The nanobody in this run covered a largely helical surface of a DUF5333 domain-containing protein from Rhodobacterales. That surface mixed methionines and aliphatic side chains with a few charged residues, and all three CDRs reached it. The structures and binding outcomes described here were all computed, with nothing measured at the bench.

Target sequence: MTSTLMTSARMSLAALLLGAPAYATTLADDAVVFDSMVQSVVVTEVVGGCPAISVNQRRMNRLTKKMMKQISRSGYSTGQIMLLRDEAYLARIAVAADEFYRANGVVEKNESALCALGKSEIAGRTPIGKLLQE

Starting nanobody: DVQLVESGGGLVQAGGSLGLSCAASGTNINRLVFGWYRQAPGKQREMVATSLPLGITIYADSAKGRFTISRDNAKNTVYLQMNSLKPEDTAVYYCNYLTIAGGGKIVEYWGQGTQVTVSS

Backbone model:
Amino acid sequence: MTSTLMTSARMSLAALLLGAPAYATTLADDAVVFDSMVQSVVVTEVVGGCPAISVNQRRMNRLTKKMMKQISRSGYSTGQIMLLRDEAYLARIAVAADEFYRANGVVEKNESALCALGKSEIAGRTPIGKLLQE
Amino acid sequence: DVQLVESGGGLVQAGGSLGLSCAASGTNINRLVFGWYRQAPGKQREMVATSLPLGITIYADSAKGRFTISRDNAKNTVYLQMNSLKPEDTAVYYCNYLTIAGGGKIVEYWGQGTQVTVSS
Repeated sequence: MTSTLMTSARMSLAALLLGAPAYATTLADDAVVFDSMVQSVVVTEVVGGCPAISVNQRRMNRLTKKMMKQISRSGYSTGQIMLLRDEAYLARIAVAADEFYRANGVVEKNESALCALGKSEIAGRTPIGKLLQE
Repeated sequence: DVQLVESGGGLVQAGGSLGLSCAASGTNINRLVFGWYRQAPGKQREMVATSLPLGITIYADSAKGRFTISRDNAKNTVYLQMNSLKPEDTAVYYCNYLTIAGGGKIVEYWGQGTQVTVSS
């Protein structure tokens, strides 16, 4: 996601010429954080709905460390980190997760569909699949 | 329809420990965010511990180092382990979930609460 604001994560030629930073200015605008949140939601729902699939805890821990490093390098305050609980922000994450499900042919999030999705992601070694194990 | 039931509250001496549990009932419960809040008589409800996505955990300053939030997905239960309890920890403790409902909506659930009383 990108923004037209001078403090946004949107990268443009005009922003580079004006010396605007390439990084997000708030946690809610951070594309790396947003994508990781969406992945975390999908992982949580797959594991919750499919008994045959569990979290790859080692790789999930690695993702957590990466995100904490990103947050620390970007200088987000504790209050900005609490935006991860913000209802409007989480709703945007949930919408993106729904888009992912539709794009992968998941109409109803029942056990059969979630197991099939999880196994397909694992077999494809996708970012989500790397966070799961059979 | 989701119901949250806290248990494990009670009377404990200062310096003691107590483990709270929050069992969720209902189908397809996805705990996006879960946490524990507390409310002492005449005071506003305050956050004690919150588990956020990406494995991030936030504790109130008053709880940090003494309390630990955790979950057991197999039992559909979340926990708050409270050590080194003080009289000022006396309160009704509530568990709280944020979950995804259909259509990208976020729904918040609260338990009915469990009393924790810490005697000096």

Numbering runs sequentially along each chain, without an antibody scheme. Every edit was made in the nanobody, and each variant was built on and compared with the baseline, meaning the leading design at that point.

The first variant, I56→T/I100→V, had much weaker predicted binding. In the starting design, I56 in CDR2 lay against target M68 and I100 in CDR3 against target A94. Both replacements were smaller, and threonine added a hydroxyl, so nonpolar contact may have been lost. The model could not place this variant reliably, however, and neither edit could be singled out.

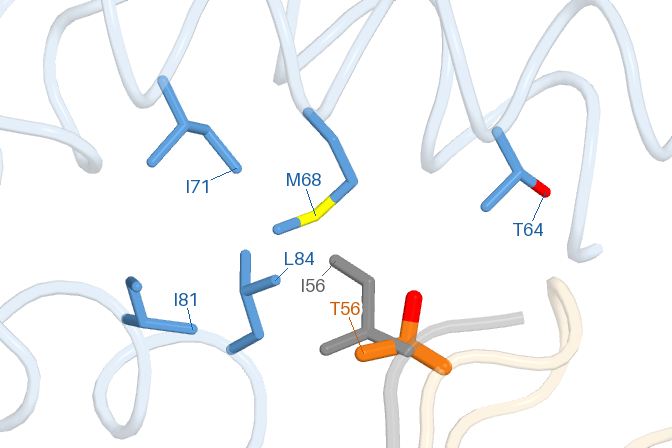
I56→T laid onto the earlier pose near target M68, I71 and I81, with the old side chain in gray, the new one in orange and target residues in blue. Only one of the repeated predictions is pictured each time, with dashes for its possible hydrogen bonds; the text goes by what most predictions agree on, which may be fewer bonds.

I58→V came out ahead in the prediction. The isoleucine in CDR2 had rested on target I81 and M82, and valine kept both while adding T78. A shorter side chain with the same branching may have let this part of the loop settle more comfortably. V58 was carried into the baseline.

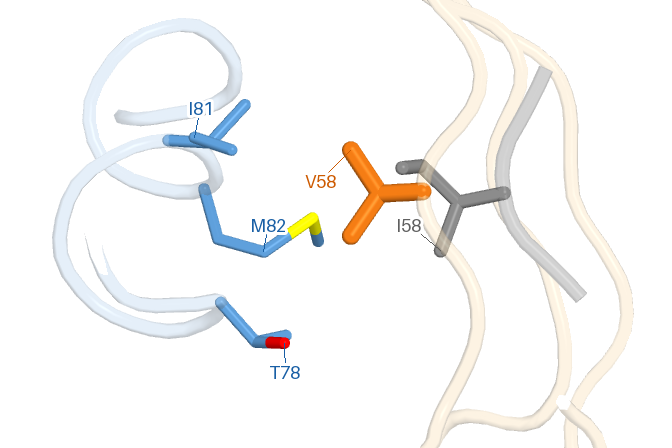
I58→V beside target T78, I81 and M82.

For T50→R/L54→I/V58→T, the predicted effect was strongly negative. All three sat in CDR2: T50 touched target M82, V58 lay beside it, and L54 nestled among target S36, M37, S40, L63 and M67, with a backbone hydrogen bond to T64. No dependable pose emerged. Added charge and polarity near M82, or altered branching at 54, could each have been responsible.

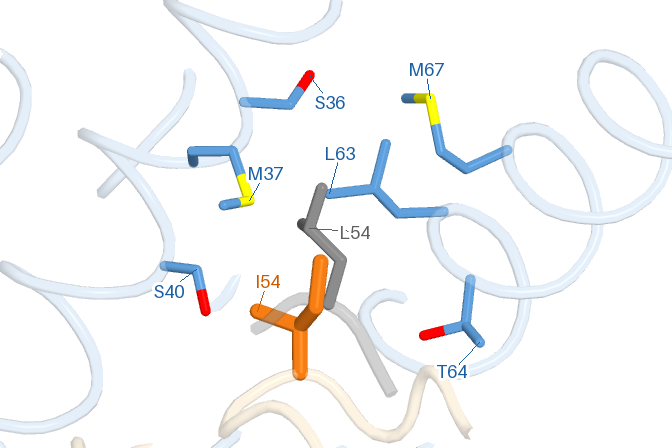
L54→I laid onto the earlier pose, among target S36, M37, S40, L63, T64 and M67.

I56→L/I100→R left predicted binding about the same. Leucine kept target M68 and I71 and added M67. Where I100 had touched target V41 and A94, arginine formed salt bridges with E45 and D98 and a hydrogen bond to the A94 backbone, though it also approached the positive K109. Meanwhile, the nanobody's V58 lost target T78 and I81. Gains and losses may have cancelled, and neither edit was kept.

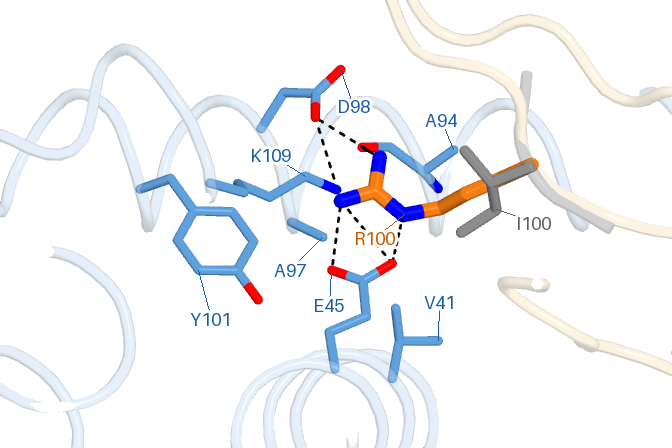
I100→R with target V41, E45, A94, D98 and K109.

L54→H was expected to hurt badly. Histidine hydrogen-bonded to target T64 and still touched L63 and M67, but it gave up leucine's contacts with S36, M37 and S40. A flat, polar ring apparently filled this mostly nonpolar site poorly, and the baseline kept its leucine.

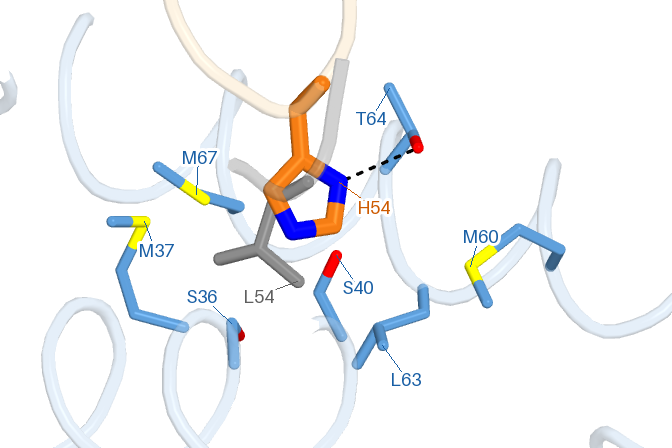
L54→H among target S36, M37, S40, L63, T64 and M67.

With I100→R/G104→A/K105→R, all in CDR3, predicted binding was stronger. R100 again bridged target E45 and D98 and bonded to the A94 backbone, despite nearby K109. Position 104 only grazed target A91, A94 and V95 before and after, and neither residue at 105 held a lasting contact. The salt bridges were the most visible gain, but alanine might also have stiffened the loop, so the credit belonged to the set. All three entered the baseline.

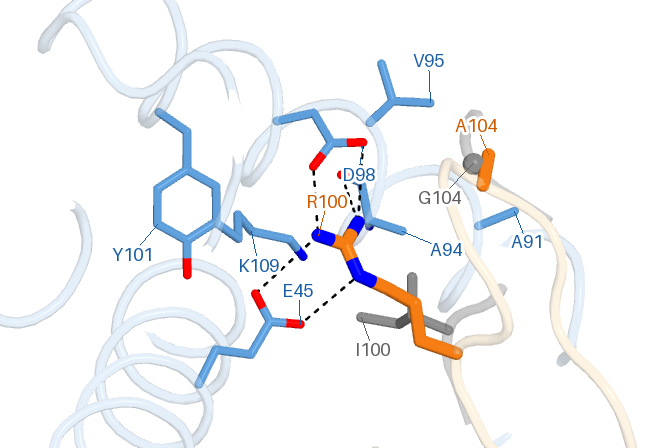
I100→R and G104→A near target E45, A91, A94, V95, D98 and K109.

L32→R/T57→F fell far behind in the prediction. L32 in CDR1 had lain against target V41 and L90, whereas arginine merely brushed T44, and the nanobody's N30 lost its hold on target E45. T57 had hardly reached target M68, and phenylalanine found no regular partner. Putting a charge on a nonpolar patch seemed the likelier problem, though the edits were not separated.

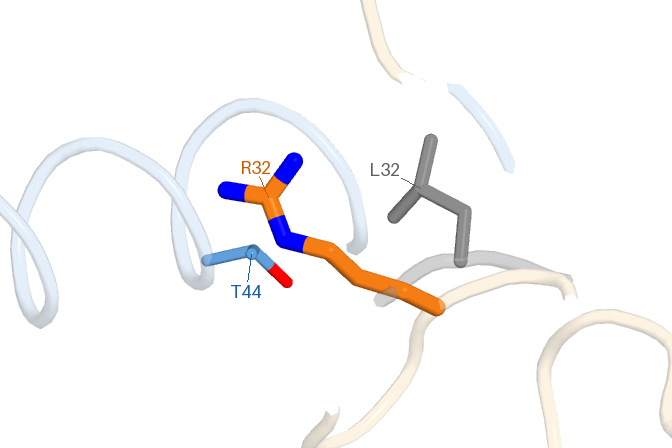
L32→R near target T44, with the old binder laid onto the new pose.

P53→Y/L98→W gave much weaker predicted binding. P53 in CDR2 had touched target M37, while L98 in CDR3 lay on target R85 and L90. One or both aromatic rings may have been too bulky, but with no trustworthy model of the complex, that remained a guess.

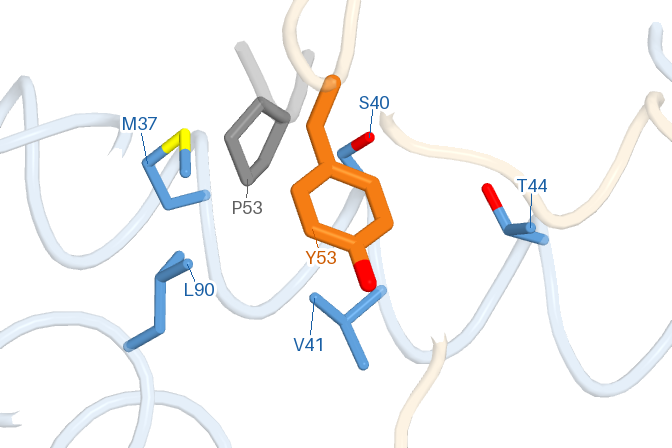
P53→Y near target M37, S40, V41, T44 and L90.

I56→L by itself had a negative predicted effect. Both side chains touched target M67, M68 and I71, so the contacts did not explain the loss. Isoleucine's branch close to the backbone may have suited the loop better. The result also suggested that L56 had masked a benefit from R100 in their earlier pairing.

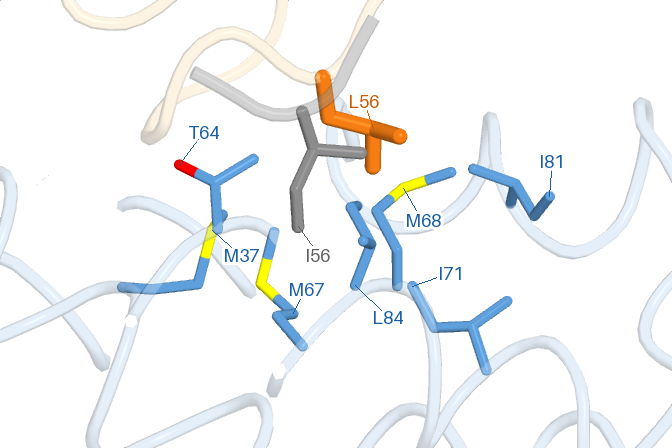
I56→L beside target M67, M68 and I71.

Predicted binding dropped sharply with I56→Q. Glutamine kept target I71 and reached L84 but lost M67 and M68. Elsewhere, the backbone of the nanobody's L54 lost a hydrogen bond to target S40, and CDR1 gave up some nonpolar contact. The amide was probably a poor partner for the methionines, and I56 stayed.

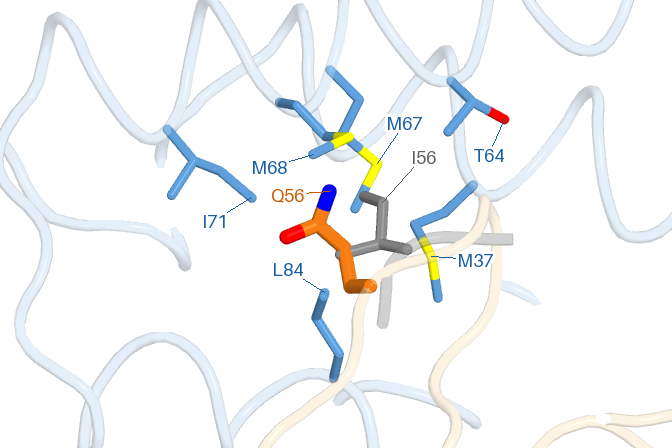
I56→Q near target M67, M68, I71 and L84.

L54→Q came out behind in the prediction. Glutamine retained target S36, S40 and M67 and hydrogen-bonded to T64, but lost L63 and the backbone bond to S40. As with histidine, a polar contact to T64 did not seem to make up for leucine's nonpolar fit.

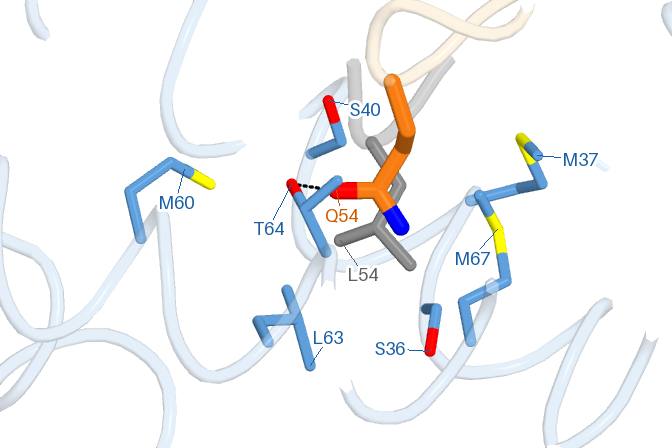
L54→Q among target S36, S40, L63, T64 and M67.

I56→L/R100→K/A104→G weakened predicted binding. Lysine preserved the salt bridges to target E45 and D98 but lacked arginine's hydrogen bond to the A94 backbone. L56 lost target M67, and glycine, like alanine, only skimmed the surface. Because I56→L had already been unfavorable alone, this variant could not show that lysine or glycine carried a cost.

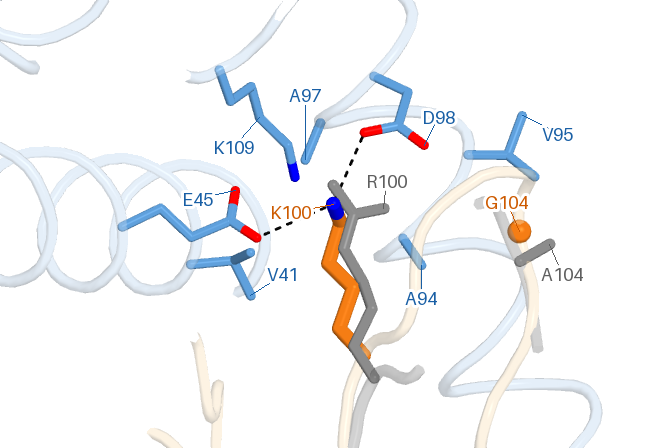
R100→K and A104→G near target V41, E45, A94, V95, D98 and K109.

The predicted effect of L32→F/L54→E/L98→P was large and negative. The nanobody took up a different pose, in which F32 had no consistent partner, E54 left leucine's site for a salt bridge with target R85, and P98 met target T78, G79 and M82 instead of R85 and L90. Replacing three interface leucines had presumably removed too much support for the original arrangement.

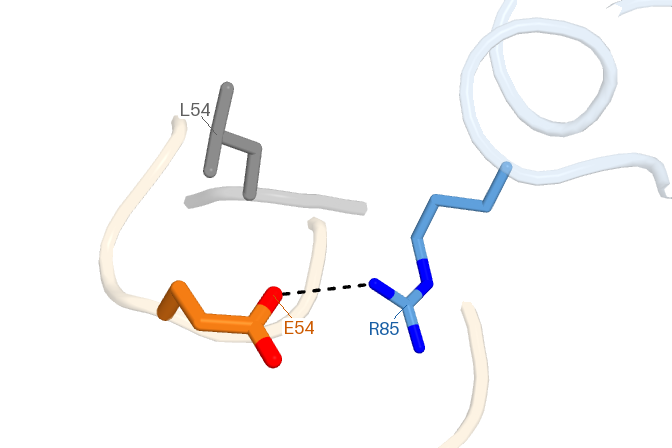
L54→E with target R85, the old binder laid onto the new pose.

T57→I made little difference to the prediction. Threonine had only grazed target M68, and isoleucine made no persistent contact. Although it sat between two interface residues of CDR2, this position seemed to offer little for a nonpolar side chain to grip. The baseline kept T57.

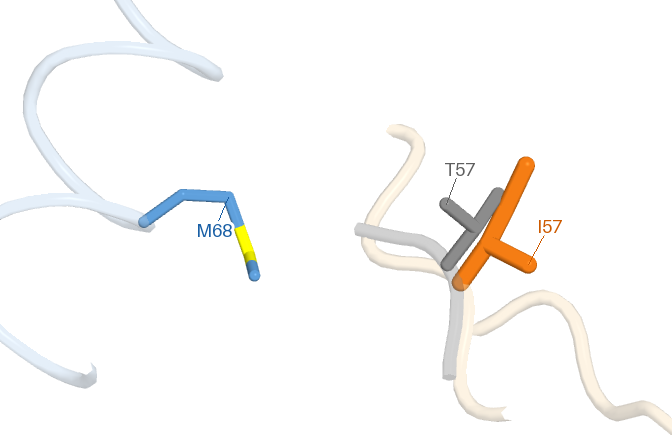
T57→I near target M68.

P53→L/L98→I was expected to help. Proline had touched only target M37, while leucine also reached V41 and I93, and I98 kept the contacts with target R85 and L90. The nanobody's L32 lost target V41, and its L54 lost the backbone bond to S40. Fuller coverage of the nonpolar patch by L53 was a plausible explanation, although neither edit was tried alone. Both joined the baseline.

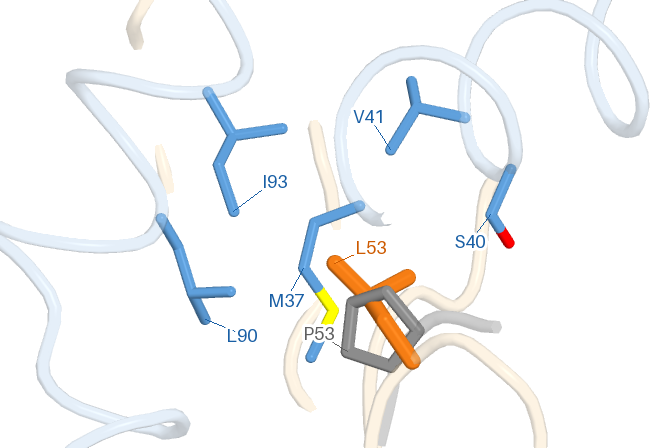
P53→L among target M37, S40, V41, L90 and I93.

With E108→D, predicted binding was essentially unchanged. Both acids formed a salt bridge from CDR3 to target R85, suggesting that the pairing tolerated a shorter side chain. E108 was retained.

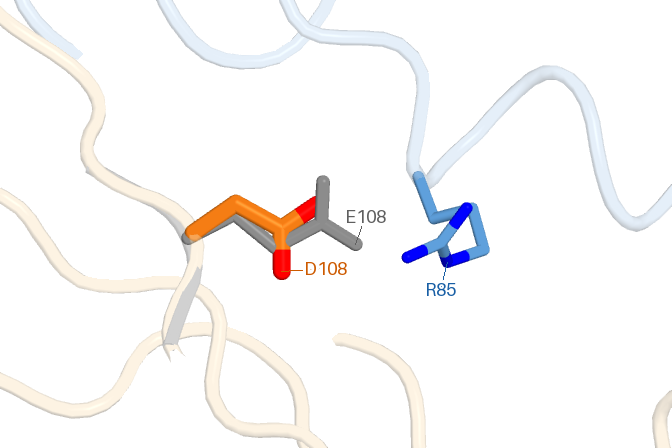
E108→D beside target R85.

L52→T came out far behind in the prediction. Leucine in CDR2 had lain across target L84 and R85, while threonine touched L84 and M37 and no longer reached R85. The neighboring L53 also traded target M37 for S40. The shorter, more polar residue probably left arginine's long side chain less well covered and disturbed the loop's fit, so L52 stayed.

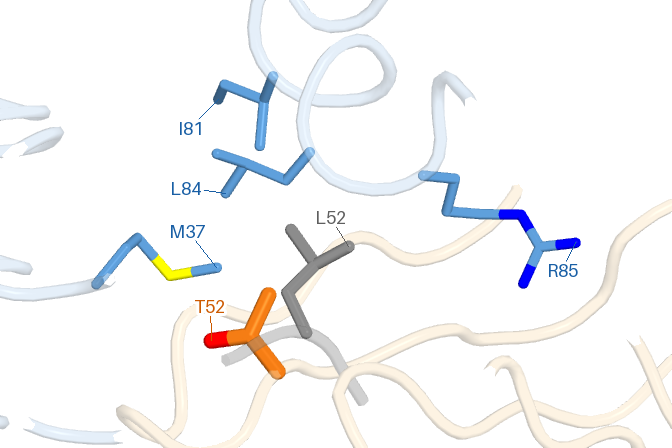
L52→T near target M37, I81, L84 and R85.

L32→R/L52→E/I106→V made predicted binding far weaker. L32 had touched target L90, L52 had covered target L84 and R85, and I106 in CDR3 had rested on target E87, L90 and A91. The variant could not be positioned with any certainty. Two charges in place of leucines fitted the earlier losses at those positions, but the share of each edit was unknown.

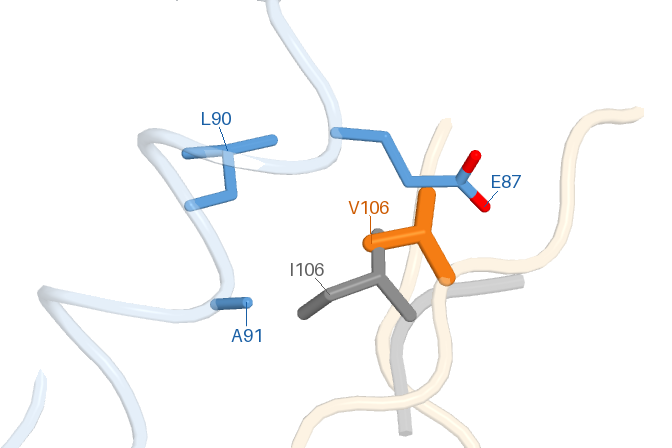
I106→V beside target E87, L90 and A91.

The best design overall carried P53→L/I58→V/L98→I/I100→R/G104→A/K105→R. Its predicted binding was much stronger than that of the starting nanobody, and its interface was modelled with confidence.

Final nanobody: DVQLVESGGGLVQAGGSLGLSCAASGTNINRLVFGWYRQAPGKQREMVATSLLLGITVYADSAKGRFTISRDNAKNTVYLQMNSLKPEDTAVYYCNYITRAGGARIVEYWGQGTQVTVSS

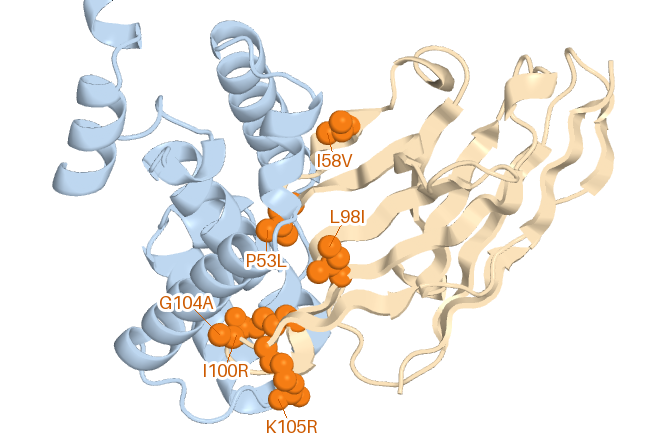
The whole final complex, with the target in pale blue, the nanobody in pale orange and side chains that differ from the start as orange spheres.

Taken together, the predictions favored well-fitted aliphatic side chains across CDR2. The clearest evidence, from single edits, was for L52 over target L84 and R85, L54 between target M37, L63 and M67, I56 against target M68, and V58 beside target I81 and M82. Shape mattered too, since leucine was an inferior substitute at 56. With support only from combined edits, the predictions also favored L53 on target M37, V41 and I93, and aliphatic residues at 32, 98 and 106 around target L90.

Charge suited the places where the target offered a partner. R100, adopted together with A104 and R105, paired with target E45 and D98. Either acid at 108 paired with target R85, which also received hydrogen bonds from the nanobody's N96 and framework Y37. What the predictions argued against was polar replacement at 52, 54 or 56, even when it brought a side-chain hydrogen bond, and, less certainly, charge at 32 or large aromatic rings at 53 and 98 together.